Student: How does a nanobody grip a surface that mixes acidic side chains, hydrophobic patches and a glycine-rich loop offering little but backbone? That is the problem posed by this Knr4/Smi1-like domain-containing protein from Pseudomonadota.

The target is: MPSIPNEYINYVRTKGAFEGLTRDETEPGYVALWPLEELTKNNADIEIEMYAPGFVAFGGNGGGEVLAFDATGAVFMLPLIGMESKYATRIAEDFKELTTRFEI

The starting nanobody is: EVQLVESGGGLVKPGGSLRLSCAASGFPQHLWSMAWFRQAPGKEREFVSAITTASPTYYADSVKGRFTISRDNAKNSLYLQMNSLRAEDTAVYYCARVSKLDVRRLELTLDYWGQGTLVTVSS

Computed backbone of the complex, before any changes:
């Protein structure tokens, strides 16, 4: 699994694990970030190393998809059902850009 | 492989309480939004309540203030506490897994639901 970007770690430590809407018409629509202490367990629970190698999950959209970083820190969505790397869709350049979408 | 099994239904008098349970297997329930739906005889299934992965809960107006949705991640289980029950709450109650969620419009797409548990509210 790739390393979790420092931007994510710093955000969750200072602002907490955001859960809420993104601005209308911006992906993913809803975000539930995972607490830092849950990252390892949650990635193991979805078996991401087996089904989507090259990604590390950090949250979900509340439906059937997880949010994940690739090795460069770009943000993707992966389906929980039938997860494969080829189904990953890039939704943000990095975590900082994703946070500009949060409705705080 | 995905299974949802509801329990806790029964006969209760108006004003009474019941606690429904939903045991999930085949997936890590805490990483999914989950919902309760109900279907009264001769009616379409209707939304009752939903819980997202962390905190926010949502309720149909008809049950708000009387029902409480919760989950126990250690038991991979979802619950519905039903208080101040009324005759119109009589229905088969289903727990369901949400595959798509629009929380602003309270629009849910479901991909699995259980066999249901019957709740009868009657004198």
């Amino acid at each position: 699994m790739p390393s979790i970007p420092n931007e994510y770690i710093n955000y969750v430590r200072t602002k907490g694990a955001f859960e809420g809407l993104t601005r209308d018409e911006t992906e993913p629509g809803y975000v539930a970030l995972w607490p830092l202490e849950e990252l390892t367990k949650n990635n193991a629970d979805i078996e991401i190393e087996m089904y989507a190698p090259g990604f590390v999950a950090f949250g979900g959209n509340g439906g059937g998809e997880v949010l994940a970083f690739d090795a460069t820190g770009a943000v993707f969505m992966l389906p929980l059902i039938g997860m494969e790397s080829k189904y990953a869709t890039r939704i943000a350049e990095d975590f900082k850009e994703l946070t500009t979408r949060f409705e705080i | 492989e995905v299974q949802l099994v509801e329990s806790g239904g029964g006969l209760v008098k108006p004003g009474g309480s019941l606690r429904l349970s939903c045991a999930a297997s085949g997936f890590p329930q805490h990483l999914w939004s989950m919902a309760w739906f109900r279907q009264a005889p001769g009616k379409e299934r209707e939304f009752v309540s939903a819980i997202t992965t962390a905190s926010p809960t949502y309720y149909a107006d008809s049950v708000k203030g009387r029902f409480t949705i919760s989950r126990d991640n250690a038991k991979n289980s979802l619950y519905l506490q039903m208080n101040s029950l009324r005759a119109e709450d009589t229905a088969v109650y289903y727990c369901a897994r949400v595959s798509k969620l629009d929380v602003r419009r309270l629009e849910l797409t479901l991909d699995y639901w259980g066999q249901g548990t019957l709740v009868t509210v009657s004198s």

Tutor: We can compare variants with the parent, meaning the best design so far. All structures and binding effects here are computed predictions, not experimental measurements. Numbering is sequential along each chain and follows no antibody scheme.

Student: What does L to E at position 101, in CDR3, do?

Tutor: It is predicted to destabilize the complex. Leucine rests against the target's G62, whereas glutamate has no reliable placement. The glycine loop probably offers little to compensate a negative charge.

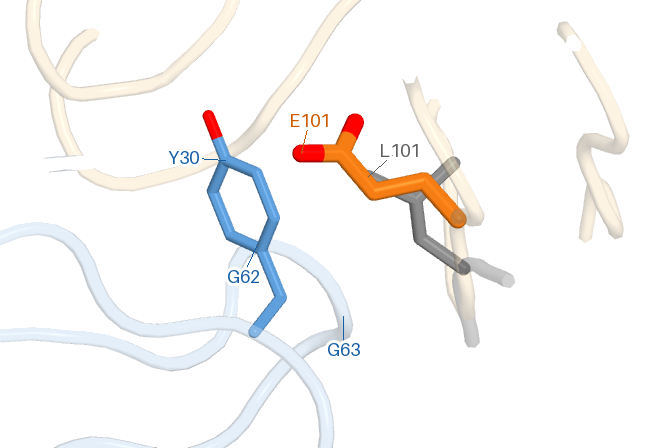
L to E at position 101 near target Y30, G62 and G63, with the old side chain gray, the new one orange and target residues blue. Here and below, any dashes link polar atoms that lie close in one sampled model; some don't hold up in repeat predictions, and the text doesn't count them.

Student: And L to W at position 101?

Tutor: That is predicted to be tolerated, with no real change, so the parent stays. Tryptophan only grazes target G62 and G63, and the binder's T52 loses its hydrogen bond to target Y30.

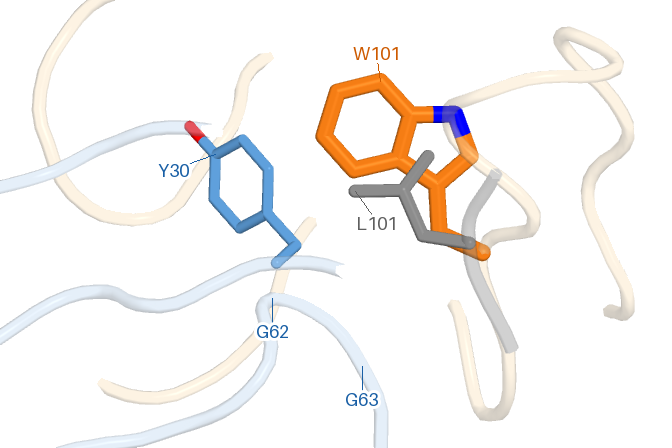
L to W at position 101, with target Y30, G62 and G63.

Student: What about P to S at position 56, in CDR2?

Tutor: It is a predicted gain and becomes the parent. Proline lies against target E19, while serine hydrogen-bonds to it. A donor beside that carboxylate seems to outweigh the hydrogen bonds lost from binder T52 to E19 and between the backbones of binder S99 and target G64.

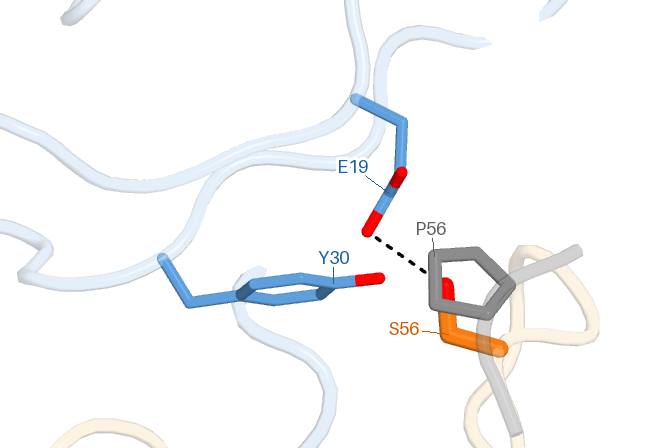
P to S at position 56, with target E19 and Y30.

Student: How does S to L at position 33, in CDR1, fare?

Tutor: It is expected to reduce affinity. Serine hydrogen-bonds to the backbone of target G62, which leucine merely brushes. CDR3 also suffers: binder L101 shifts from target G62 to Y30, and binder R104 loses its hold on target L21 and T22. A small polar group appears to fit this loop better.

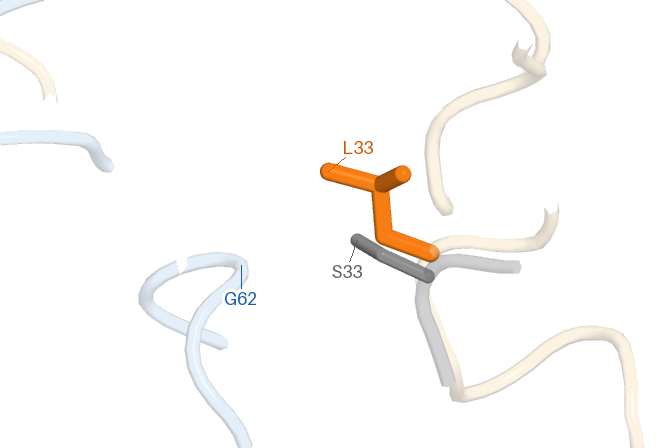
S to L at position 33, with target G62.

Student: What happens with L to W at position 101 on the current parent?

Tutor: This time it is predicted to be advantageous, and it is carried forward with S56. Tryptophan again trades leucine's packing on target G62 for light contact with G62 and G63, which doesn't explain the gain. The parents in these two rounds differ only at position 56, so the mutation's value apparently depends on its background.

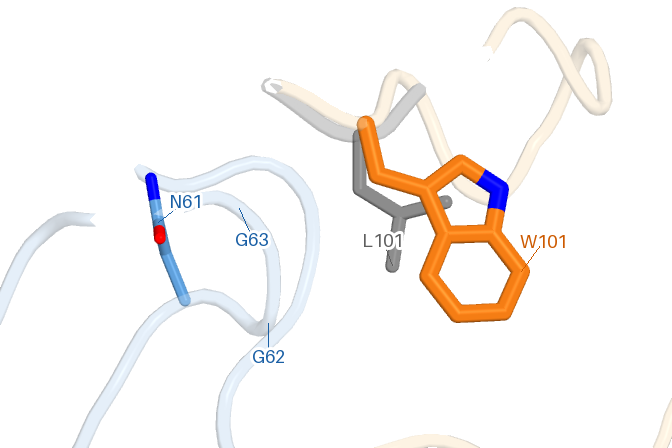
L to W at position 101, with target N61, G62 and G63.

Student: And R to K at position 104, in CDR3?

Tutor: That brings a large predicted loss. Arginine lies against target L21, hydrogen-bonds to the T22 backbone and forms a salt bridge with target E103. Lysine keeps the charge but finds no settled position, suggesting that arginine's reach and flat, hydrogen-bonding tip matter.

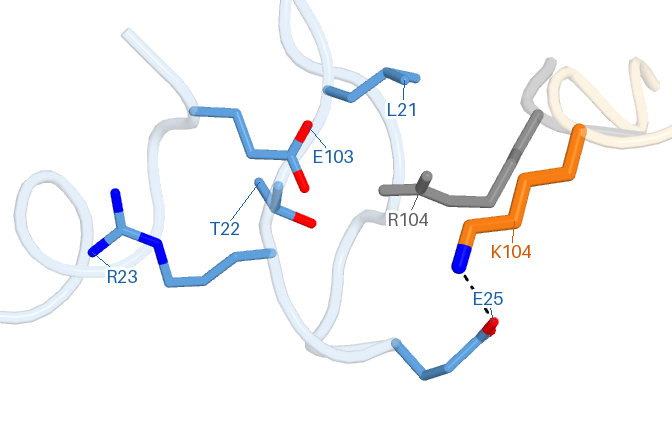
R to K at position 104, with target L21, T22 and E103.

Student: What does S to Q at position 99, also in CDR3, give?

Tutor: It is predicted to be damaging. Serine sits lightly against target G63, G64 and I81, and with glutamine the backbone hydrogen bond to G64 returns. That bond doesn't explain a loss, though the longer side chain may be harder to accommodate.

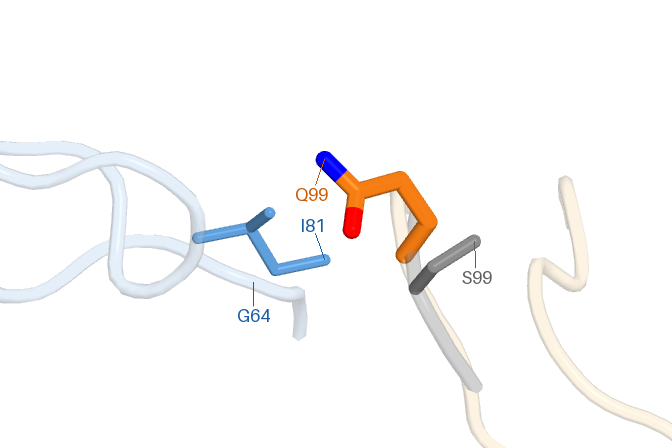
S to Q at position 99, with target G64 and I81.

Student: How about A to F at position 54, in CDR2?

Tutor: It is predicted to destabilize the complex greatly. Alanine contacts target E19. Phenylalanine also reaches target A32, L33, W34 and P35, and binder T52 regains its bond to E19. The added contacts may come at the price of crowding.

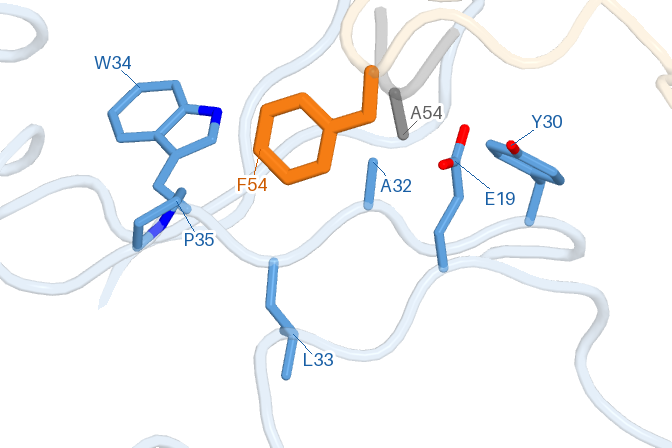
A to F at position 54, with target E19, A32, L33, W34 and P35.

Student: And V to L at position 103, in the binder's CDR3?

Tutor: That is expected to reduce affinity sharply. Both side chains nestle against target L21 and Y30, so the contacts don't account for it. Perhaps the shorter, beta-branched valine better suits the space or the loop's shape.

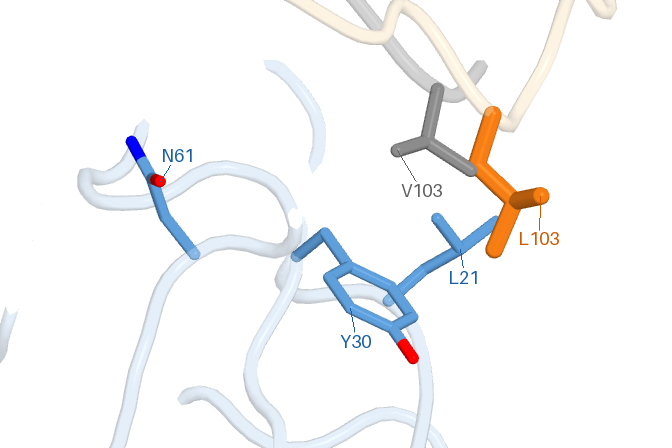
V to L at position 103, with target L21, Y30 and N61.

Student: What comes of R to P at position 104?

Tutor: It is predicted to be very damaging. Proline has no dependable placement, and it cannot reproduce arginine's set of contacts with target L21, T22 and E103. It lacks both charge and hydrogen-bond donors, and may also distort CDR3.

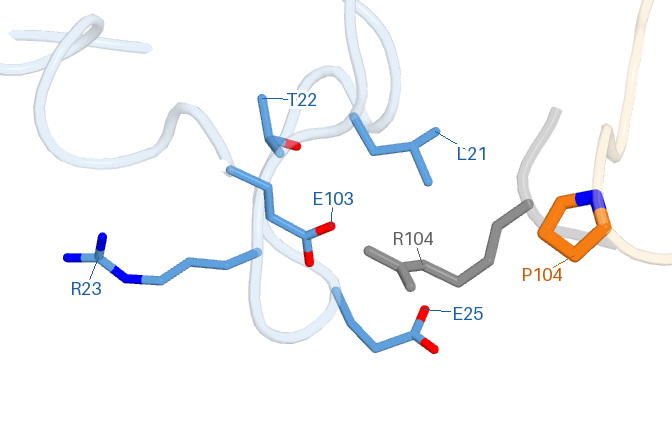
R to P at position 104, laid onto the parent's pose, with target L21, T22 and E103.

Student: What about K to V at position 100, in CDR3?

Tutor: This round gives a large predicted loss. Lysine only skims target G63, while valine makes a backbone-to-backbone hydrogen bond with it. The contacts leave the loss unexplained, but removing a positive charge near an acidic target could contribute.

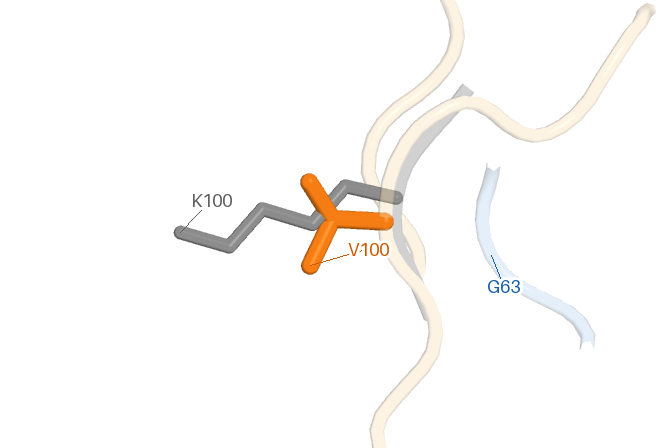
K to V at position 100, with target G63.

Student: And A to N at position 54?

Tutor: Affinity is expected to fall steeply. Asparagine keeps the contact with target E19 and hydrogen-bonds to the backbone of target L33, while binder T52 switches its hydrogen bond from target Y30 to E19. Since aromatic and polar replacements both lose, small size is probably what counts here.

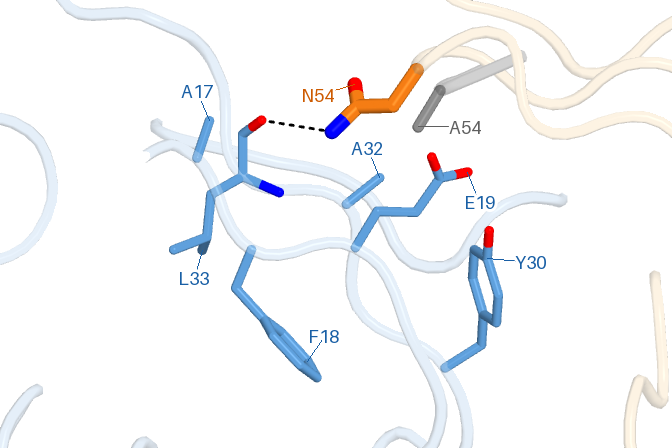
A to N at position 54, with target E19, Y30 and L33.

Student: How does L to S at position 31, in CDR1, turn out?

Tutor: It is predicted to destabilize the complex strongly. Leucine fits against target W34 and N42, but serine has no well-defined position. It is likely too small and polar to cover that tryptophan.

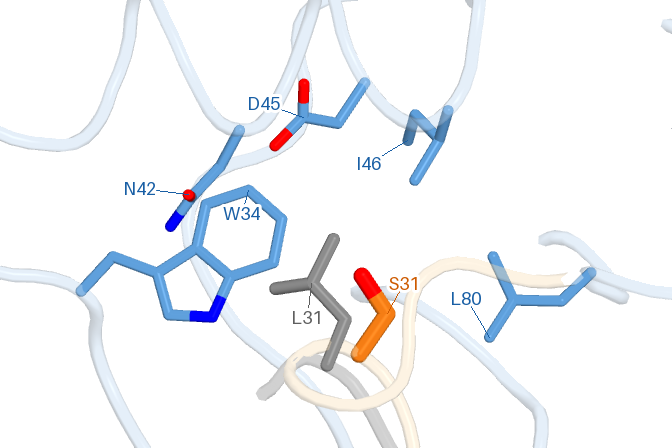
L to S at position 31, with target W34 and N42.

Student: What does S to D at position 56 do?

Tutor: It is predicted to be highly damaging. Serine's hydrogen bond to target E19 gives way to an aspartate that cannot be placed with confidence. Repulsion between the carboxylates is a plausible cause.

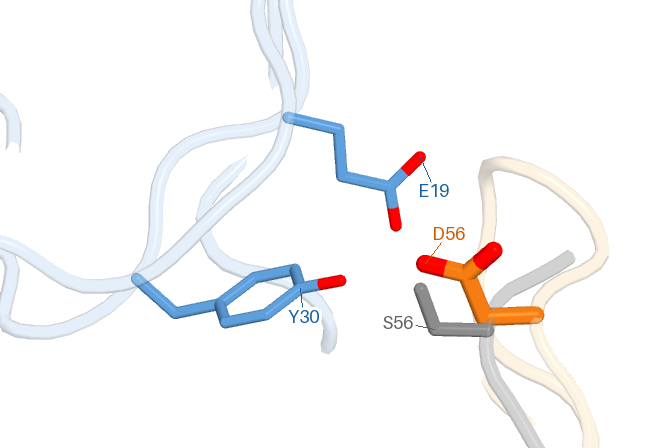
S to D at position 56, with target E19 and Y30.

Student: And R to Y at position 105, in CDR3?

Tutor: The predicted loss is large. Arginine forms a salt bridge with target E25, which tyrosine scarcely reaches. This acidic loop seems to favor a positive partner.

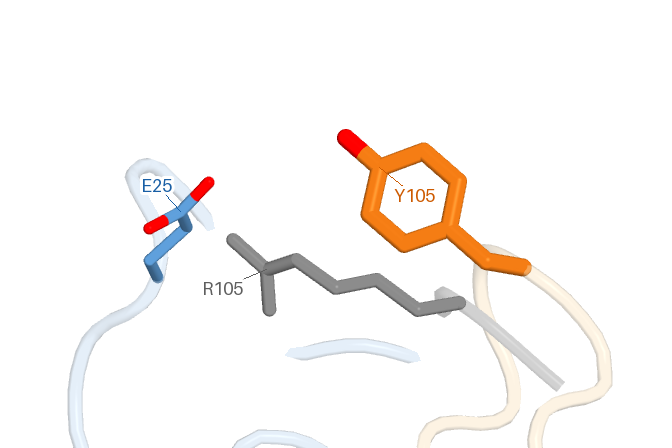
R to Y at position 105, with target E25.

Student: What about Q to F at position 29, in CDR1?

Tutor: It is expected to enhance affinity and is kept. Neither residue makes a lasting target contact. Elsewhere, binder R104 gains packing against target D24, and binder R105 gains a salt bridge to it. The effect may be indirect, through loop conformation, but the contacts don't show how.

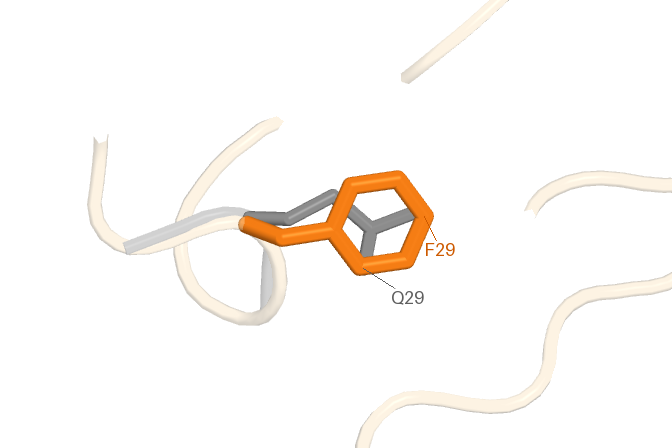
Q to F at position 29, with no target residue close enough to draw.

Student: Which design ranks best overall?

Tutor: The one combining Q to F at position 29, P to S at position 56 and L to W at position 101. It shows a large predicted gain over the start, and its interface is modelled with confidence.

Its sequence is: EVQLVESGGGLVKPGGSLRLSCAASGFPFHLWSMAWFRQAPGKEREFVSAITTASSTYYADSVKGRFTISRDNAKNSLYLQMNSLRAEDTAVYYCARVSKWDVRRLELTLDYWGQGTLVTVSS

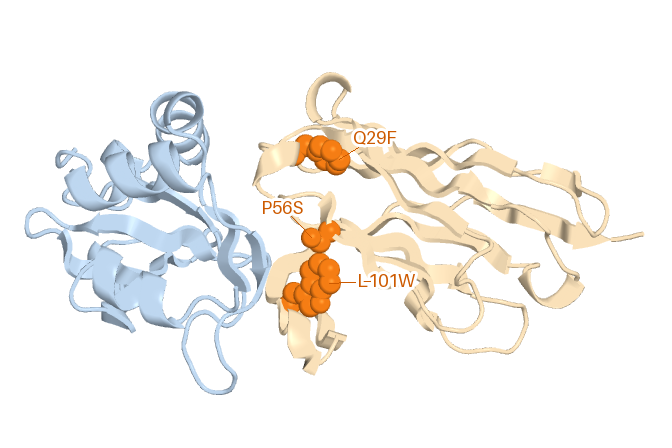
The final complex, with the target pale blue, the binder pale orange and side chains that differ from the start as orange spheres.

Student: So what does this target want from a binder?

Tutor: In CDR3, the predictions favor arginines at 104 and 105, facing the acidic patch around target D24, and a compact valine at 103 against target L21 and Y30. In CDR2, they favor a small alanine at 54 and a neutral donor, serine, at 56 beside target E19. In CDR1, they favor hydrophobic leucine at 31 against target W34 and serine at 33 for the glycine loop. Binder P28, H30, W32 and T52 also carry the modelled interface, though no variant tests them.

The predictions also prefer binder F29, S99, K100 and, alongside S56, W101, despite little or no direct contact. They argue against acids at 56 and 101, added bulk at 33, 54, 99 and 103, and replacing either arginine, even with lysine at 104. An extra contact or hydrogen bond does not by itself bring a predicted gain.